# Editing a minibinder against an IrrE N-terminal-like domain-containing protein

Target sequence, possibly one domain of the protein: MEELEKLASQYGYKVLFFSPEFWGRAGVIDHVKKIIFVNAMADPITIKKVIYHELGHKDHNPANYDRLREKYELQANKAMLQNLVAEELKTVELQDFNILQFCQKYQLKESYYMDMLYSMLD

Starting sequence of the 68-residue minibinder: QLADYYMKKLSKKERIEIAKSMINLIKEYDPELAKKLEGSGPESIEFYRSFLKDNFGINLEDIEEDEQ

Backbone model:
């Protein structure tokens, strides 16, 4: 948790939590005030994924979000994945990286992420 | 809790600004929830009051004063 707040702070972002009682969304980013809002009831793995995902939006223009929604979400998911892979490779050698175990560990849908992972590890 | 470690470090003015940020994001991404926050009936006003208090530790009057 502290490491993720430090990463967000490097880009000028604060991480704040909100009550899921009022809003069930996992997370959202405010580009103007530089805040990443995170659902307070998420488990630690989900919190990490949300923070990396929302940081993937840091260079996106909010005015274009409705028009470019699918593209921006794909880019944010890829940015999240790059950060998770980089973390894993600090302790696991590339030749020992197991894609299926990695997806299971981080609760990632294999059908969606498999091609991205092959591309990153190539 | 929403009157947690991070909110306790912020001034009331800062908490009001953060509340306005979240309300704007709700209006953009969840129109049904925004409608519930913006309703003029007693249930909607109480929901909005609870939202401000529980998440940001502020009163509805604090928002109204800041807008003047």

The site on this IrrE N-terminal-like domain-containing protein combined hydrophobic strand residues (L16, F17, F18, V28, I35 and F37) with a loop bearing the aromatic F22 and W23. The target's E5, E21, D30 and K33 added charged groups. Binder helix 1 met target F17, helix 2 lay across the strands and target W23, and helix 4 gathered around target F22.

All structures, and every gain, loss or preservation of binding, were computed rather than measured. Each round edited the best binder so far, called the working design, and its edits were discarded unless stated otherwise.

## Round 1: E17→Q + I26→S

In binder helix 2, E17 grazed target K33 and I26 rested on target W23. For the E17→Q + I26→S variant, the predicted strength of binding shrank. No reliable pose emerged, but a small, polar serine would probably cover tryptophan less well than isoleucine did.

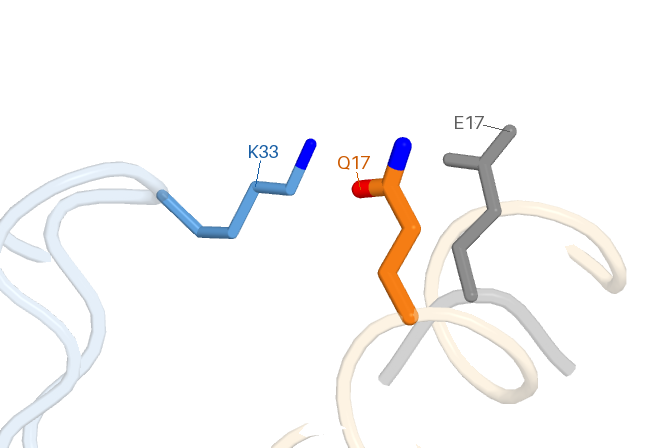
E17→Q beside target K33, with the old side chain gray, the new one orange and target residues blue. Only one of the repeated predictions is pictured each time, with dashes for its possible hydrogen bonds; only those that persist from model to model count as bonds in the text.

## Round 2: M22→I + Y29→R

Binder M22 lay against target F18, W23 and F37, and binder Y29 against target R25, V28 and Y65. The M22→I + Y29→R variant was predicted to bind the target far worse. Its placement was uncertain. Branched isoleucine may have fitted poorly among the rings, and arginine may have been repelled by target R25.

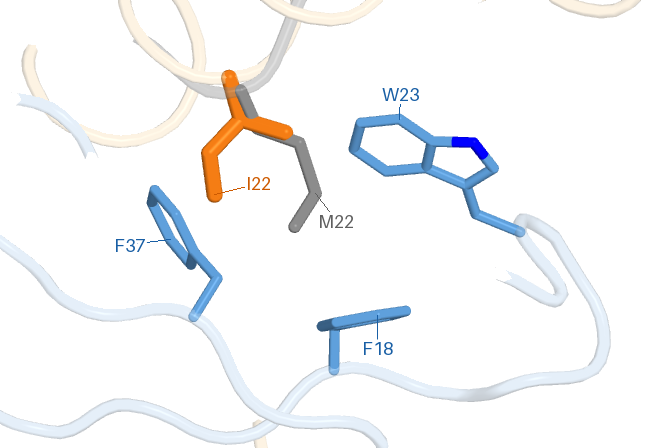
M22→I laid onto the earlier pose, with target F18, W23 and F37.

## Round 3: E17→Y + S21→W

Binder E17 and S21 both bordered target K33, and the serine hydrogen-bonded to target D30. Versus the working design, the E17→Y + S21→W variant was computed to be much the weaker binder. It had no dependable pose. Tryptophan removed the serine's bonding hydroxyl, and either new ring could have crowded this polar patch.

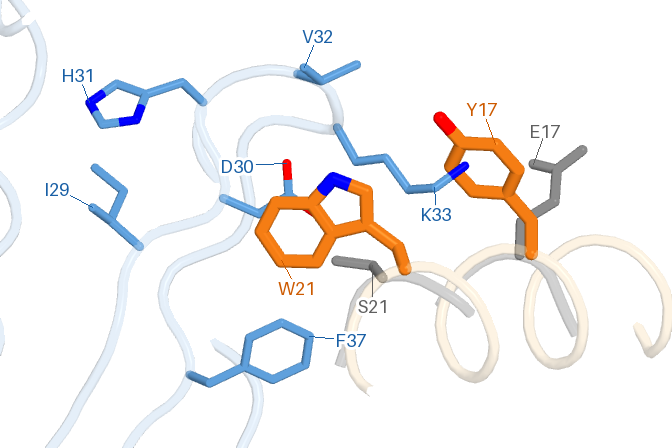
E17→Y + S21→W superimposed on the earlier pose, near target D30, K33 and F37.

## Round 4: L2→F + E17→K

Binder L2 leaned on target F17, while binder E17 brushed target K33. L2→F + E17→K: a worse binder, by prediction. The geometry remained unresolved, though lysine facing lysine suggested repulsion, and phenylalanine may have been too bulky for the leucine's place.

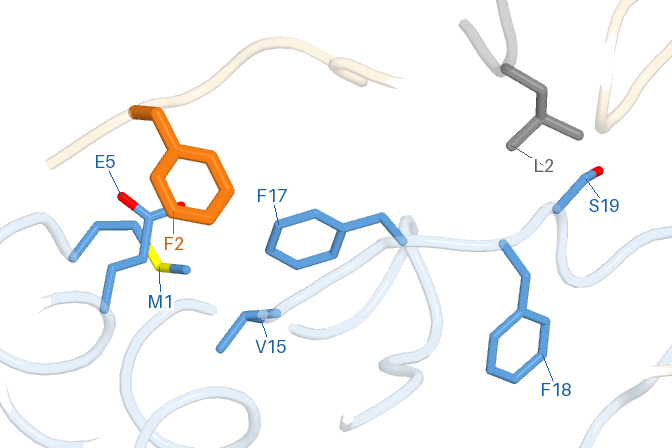
L2→F laid onto the earlier pose, near target E5, V15 and F17.

## Round 5: E17→Q + L25→I

Binder L25 nestled among target W23, V28, D30 and F37, whereas binder E17 only skimmed target K33. E17→Q + L25→I was expected to weaken the complex with the target. No clear binding mode appeared. Branching nearer the backbone may have disturbed the packing at position 25, or the lost negative charge may have mattered.

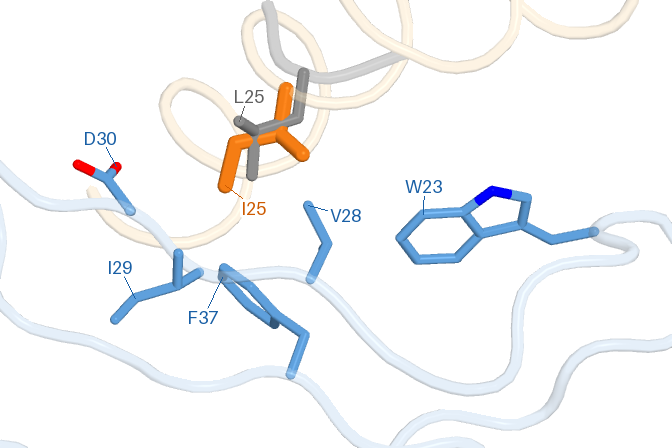
L25→I among target W23, V28, D30 and F37.

## Round 6: L25→A + N55→Y

Binder L25 touched the cluster around target V28, and binder N55 hydrogen-bonded to the backbone of target S19. Modelled binding with L25→A + N55→Y worsened sharply. The variant could not be placed reliably. Alanine presumably left a gap, while tyrosine seemed too long to reproduce the asparagine's bond.

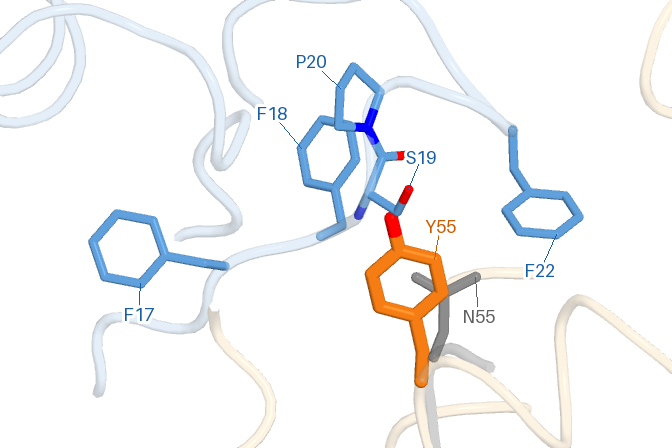
N55→Y superimposed on the earlier pose, with target F18, S19 and F22.

## Round 7: Y29→I + N55→F

Binder Y29 met target R25, V28 and Y65, while binder N55 bonded to the target's S19 backbone. For the Y29→I + N55→F variant, the computed strength of binding fell. The pose was uncertain, but isoleucine lacks tyrosine's reach and a phenyl ring cannot replace an amide's hydrogen bond, so either edit could have contributed.

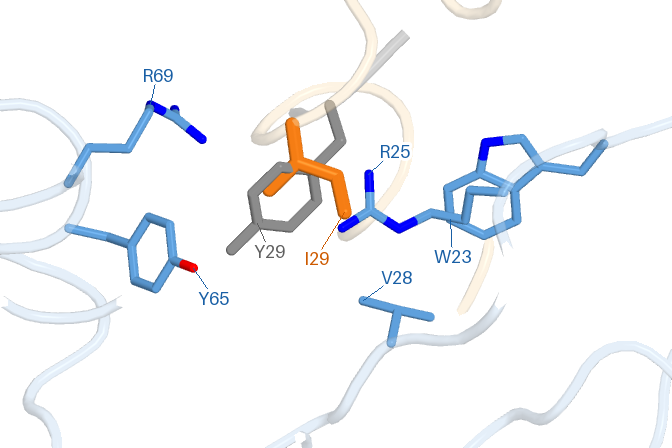
Y29→I near target R25, V28 and Y65.

## Round 8: L33→Y + S50→G

Binder L33, in helix 3, touched target W23, and binder S50, in helix 4, touched target F22. The L33→Y + S50→G variant was predicted to bind about equally well.

The tyrosine lay against target F22 and W23 and hydrogen-bonded to their backbone. Glycine scarcely reached target F22, and binder Y6 lost its hold on target E5. Gains and losses may have cancelled, and neither edit was kept.

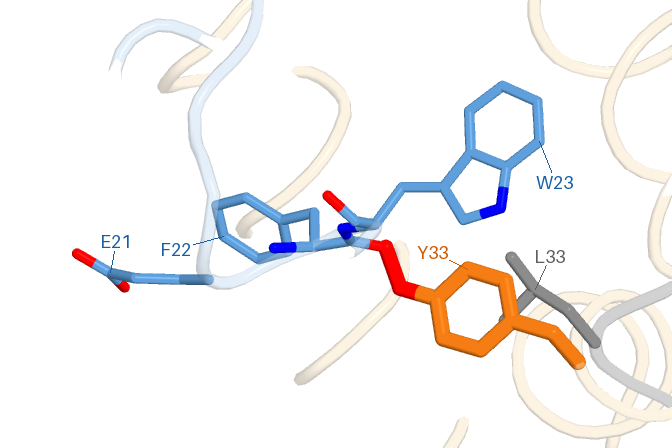
L33→Y beside target E21, F22 and W23.

## Round 9: L33→Y + N55→D

Binder L33 rested on target W23, and binder N55 bonded to the target's S19 backbone. Versus the working design, the L33→Y + N55→D variant was modelled as an equally good binder.

Tyrosine again met both loop rings, bonding to the backbone of target F22. Aspartate kept the backbone bond and added another to target S19, suggesting that a short polar group suited position 55. However, binder Y6 left target F17, and binder D54 drew away from target F22 and the like-charged E21. The working design stayed unchanged.

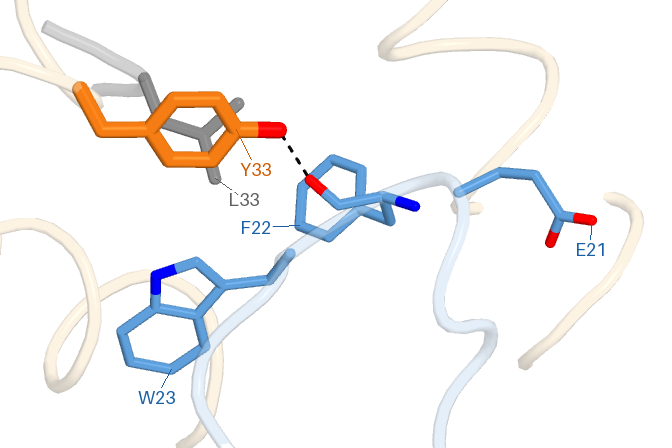
L33→Y with target residues E21, F22 and W23.

## Round 10: L25→W + F51→V

Binder L25 sat among target W23, V28, D30 and F37, and binder F51 pressed on target F22. L25→W + F51→V: a far worse predicted binder. No trustworthy pose was found. Tryptophan may have overfilled one site while valine underfilled the other.

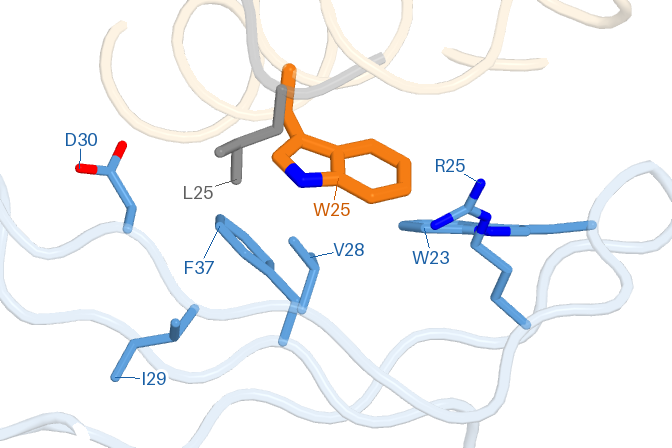
L25→W amid target W23, V28, D30 and F37.

## Round 11: L25→K + S50→R

Binder L25 touched acidic target D30 as well as target W23, V28 and F37, while binder S50 adjoined target F22. L25→K + S50→R was expected to strengthen the complex, and both edits entered the working design.

The lysine ran along target V28 and D30 and hydrogen-bonded to the backbone of target I29. The arginine kept contact with target F22 and formed a salt bridge with target E21, although binder Y6 lost its packing against target E5. Both new residues have a greasy stem and a positive tip, which plausibly suited hydrophobic patches edged by acids. Their contributions could not be separated.

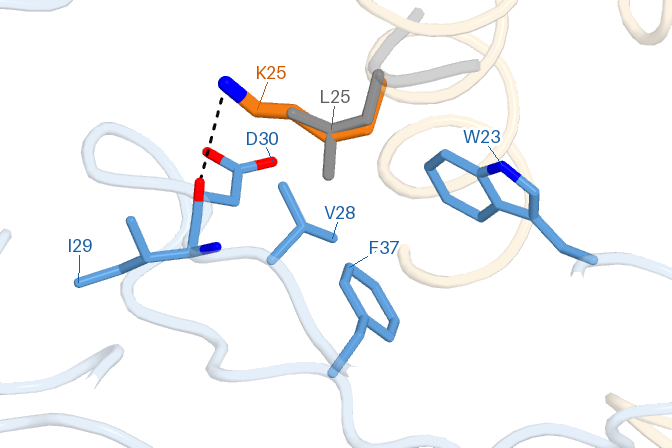
L25→K with target W23, V28, I29, D30 and F37.

## Round 12: A3→I + L33→A

Binder A3 had no steady target contact, and binder L33 lay on target W23. Predicted binding with A3→I + L33→A improved greatly, and both edits were carried forward.

The isoleucine reached target F17, F18, S19 and A40, and binder Y6 settled back against target E5. The new alanine hardly touched target W23, which also lost contact with binder M22. Extra buried hydrophobic surface on helix 1 was a likely explanation, although neither edit was tested alone.

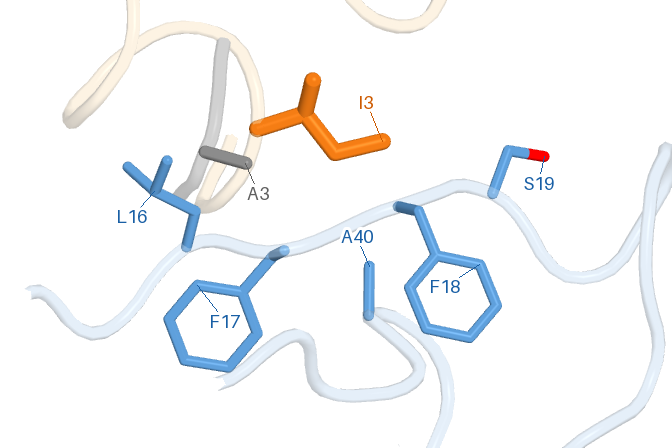
A3→I with target F17, F18, S19 and A40.

## Round 13: L2→F + F51→Y

Binder L2 and F51 contacted target F17 and F22, respectively. For the L2→F + F51→Y variant, the predicted strength of binding shrank severely. Without a reliable pose, excess bulk at position 2 and an awkwardly buried hydroxyl at position 51 remained only possibilities.

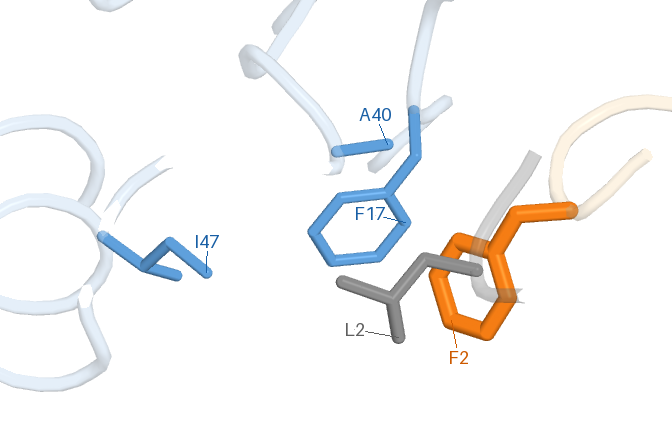
L2→F near target F17, A40 and I47.

## Round 14: A33→I + F51→M

Binder A33 grazed target W23, and binder F51 lay against target F22. The A33→I + F51→M variant bound about equally well in the prediction and was not adopted. Isoleucine only brushed target F22 and W23, while methionine maintained the packing on target F22. A long, flexible hydrophobic chain could apparently stand in for the ring.

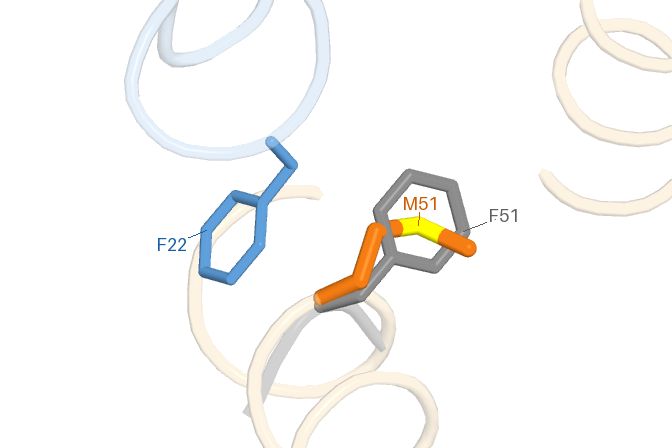
F51→M beside target F22.

## Round 15: E17→R + F47→V

Binder E17 by now made a salt bridge and a backbone hydrogen bond with target K33, while binder F47 touched target F22. Versus the working design, the E17→R + F47→V variant was predicted to be much the weaker binder. Its pose was unresolved. Charge reversal probably turned attraction into repulsion, and valine offered less surface to the target's ring.

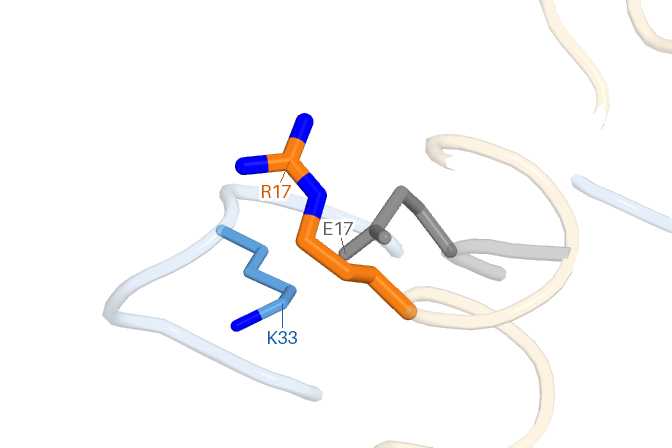
E17→R beside target K33.

## Round 16: K25→M + F47→I

Binder K25 now touched target W23, V28 and D30 and bonded to the target's I29 backbone; binder F47 met target F22. K25→M + F47→I: a worse binder, as computed.

Methionine contacted target V28, D30 and F37 without the hydrogen bond, and isoleucine still reached target F22. Binder L10 and M22 gained packing, but binder E17, S21 and Y29 each lost an interaction. Removing the lysine's amine may have been costly, as may removing the ring.

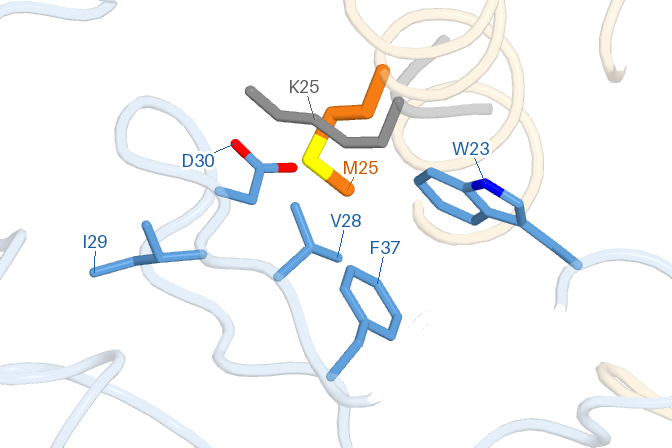
K25→M among target V28, I29, D30 and F37.

## Round 17: I3→Y + M22→E

Binder I3 fitted against target F17, F18, S19 and A40, and binder M22 against target F18 and F37. I3→Y + M22→E was expected to weaken the complex greatly. No convincing placement emerged. Burying a carboxylate among phenylalanines would probably be expensive, and tyrosine may have outgrown the isoleucine's niche.

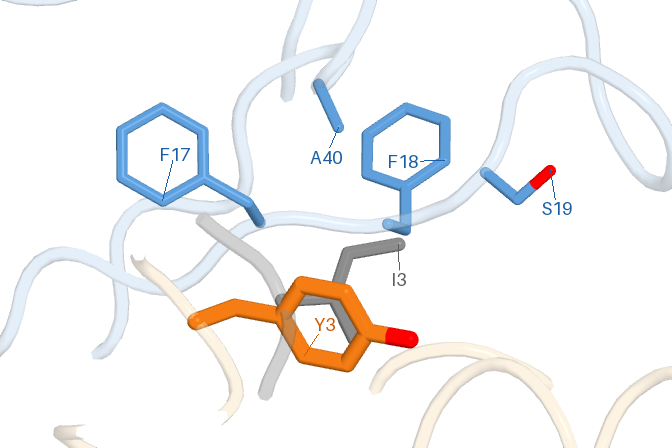
I3→Y laid onto the earlier pose, with target F17, F18, S19 and A40.

## Round 18: F51→Q + N55→M

Binder F51 covered target F22, while binder N55 touched target F18 and bonded to the target's S19 backbone. Computed binding with F51→Q + N55→M worsened greatly.

Both new residues met target F22, and the methionine also touched target F18 and S19, without the hydrogen bond. Binder Y6 traded target E5 and F17 for L16, and binder M22 gained target F22 and W23. Exchanging polar and hydrophobic character seemingly preserved contact while spoiling the chemical match.

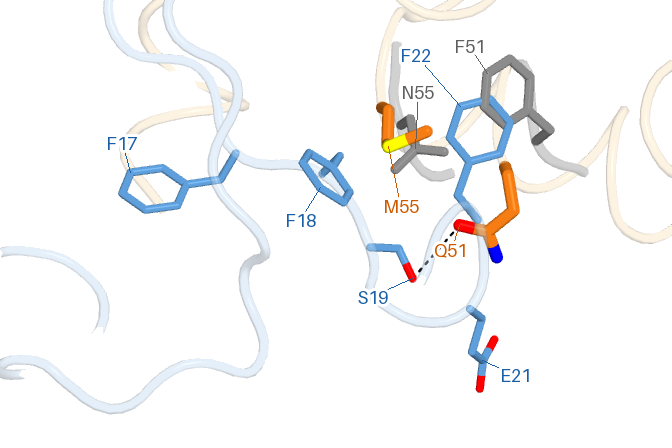
F51→Q + N55→M near target F18, S19 and F22.

## Round 19: L2→R + E17→Q

Binder L2 rested on target F17, and binder E17 held target K33 through a salt bridge and a backbone hydrogen bond. For the L2→R + E17→Q variant, the modelled strength of binding declined. Arginine still lay on target F17, but glutamine scarcely reached target K33. The lost ion pair was a plausible cause, though the new charge at position 2 may have contributed.

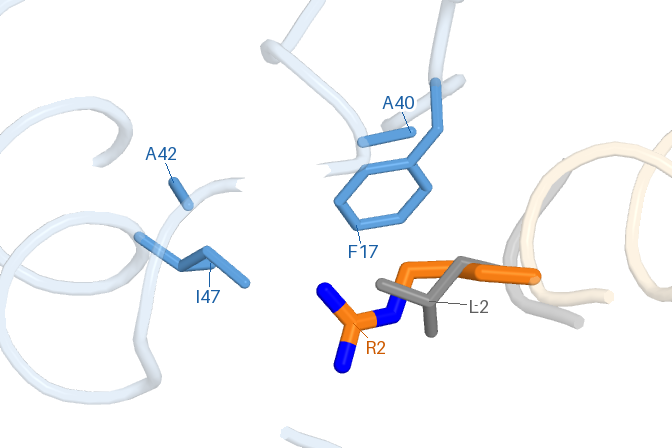
L2→R near target F17, A40, A42 and I47.

## The final design

The best design came from round 12. It carried A3→I + L25→K + L33→A + S50→R and was predicted to bind far better than the start, with a confidently modelled interface.

Final sequence: QLIDYYMKKLSKKERIEIAKSMINKIKEYDPEAAKKLEGSGPESIEFYRRFLKDNFGINLEDIEEDEQ

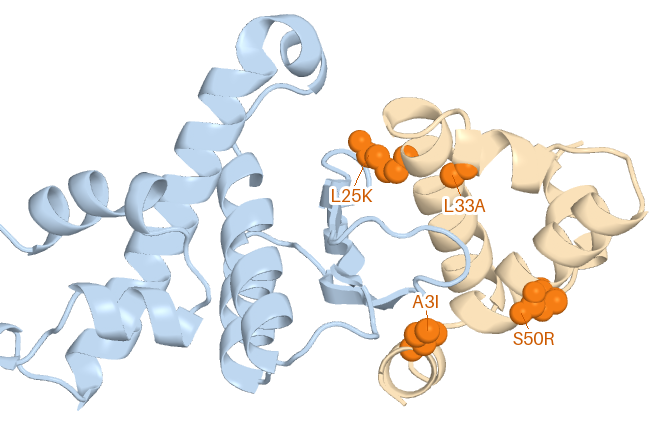
The final complex, with the target pale blue, the binder pale orange and side chains that differ from the start as orange spheres.

## What the target wanted from a binder

The predictions favored hydrophobic cover for the target's strands, supplied by aliphatic binder L2, I3 and I18, flexible M22 and aromatic Y29. At the loop, they favored binder I26 on target W23 and large hydrophobic residues at binder positions 47 and 51 around target F22. Binder position 33 was permissive, and alanine sufficed.

The favored polar partners were specific. Acidic binder E17 faced target K33, small binder S21 bonded to target D30, and long, basic binder R50 reached target E21. Binder K25 and a short polar residue at position 55 bonded to the target backbone at I29 and S19, respectively.

Because edits came in pairs, individual warnings remained tentative. The predictions disfavored variants with aromatic rings at binder positions 2, 3, 21, 25 or 55, a charge at 22, smaller side chains at 26, 29 or 47, polar or small ones at 51, or no acid at 17.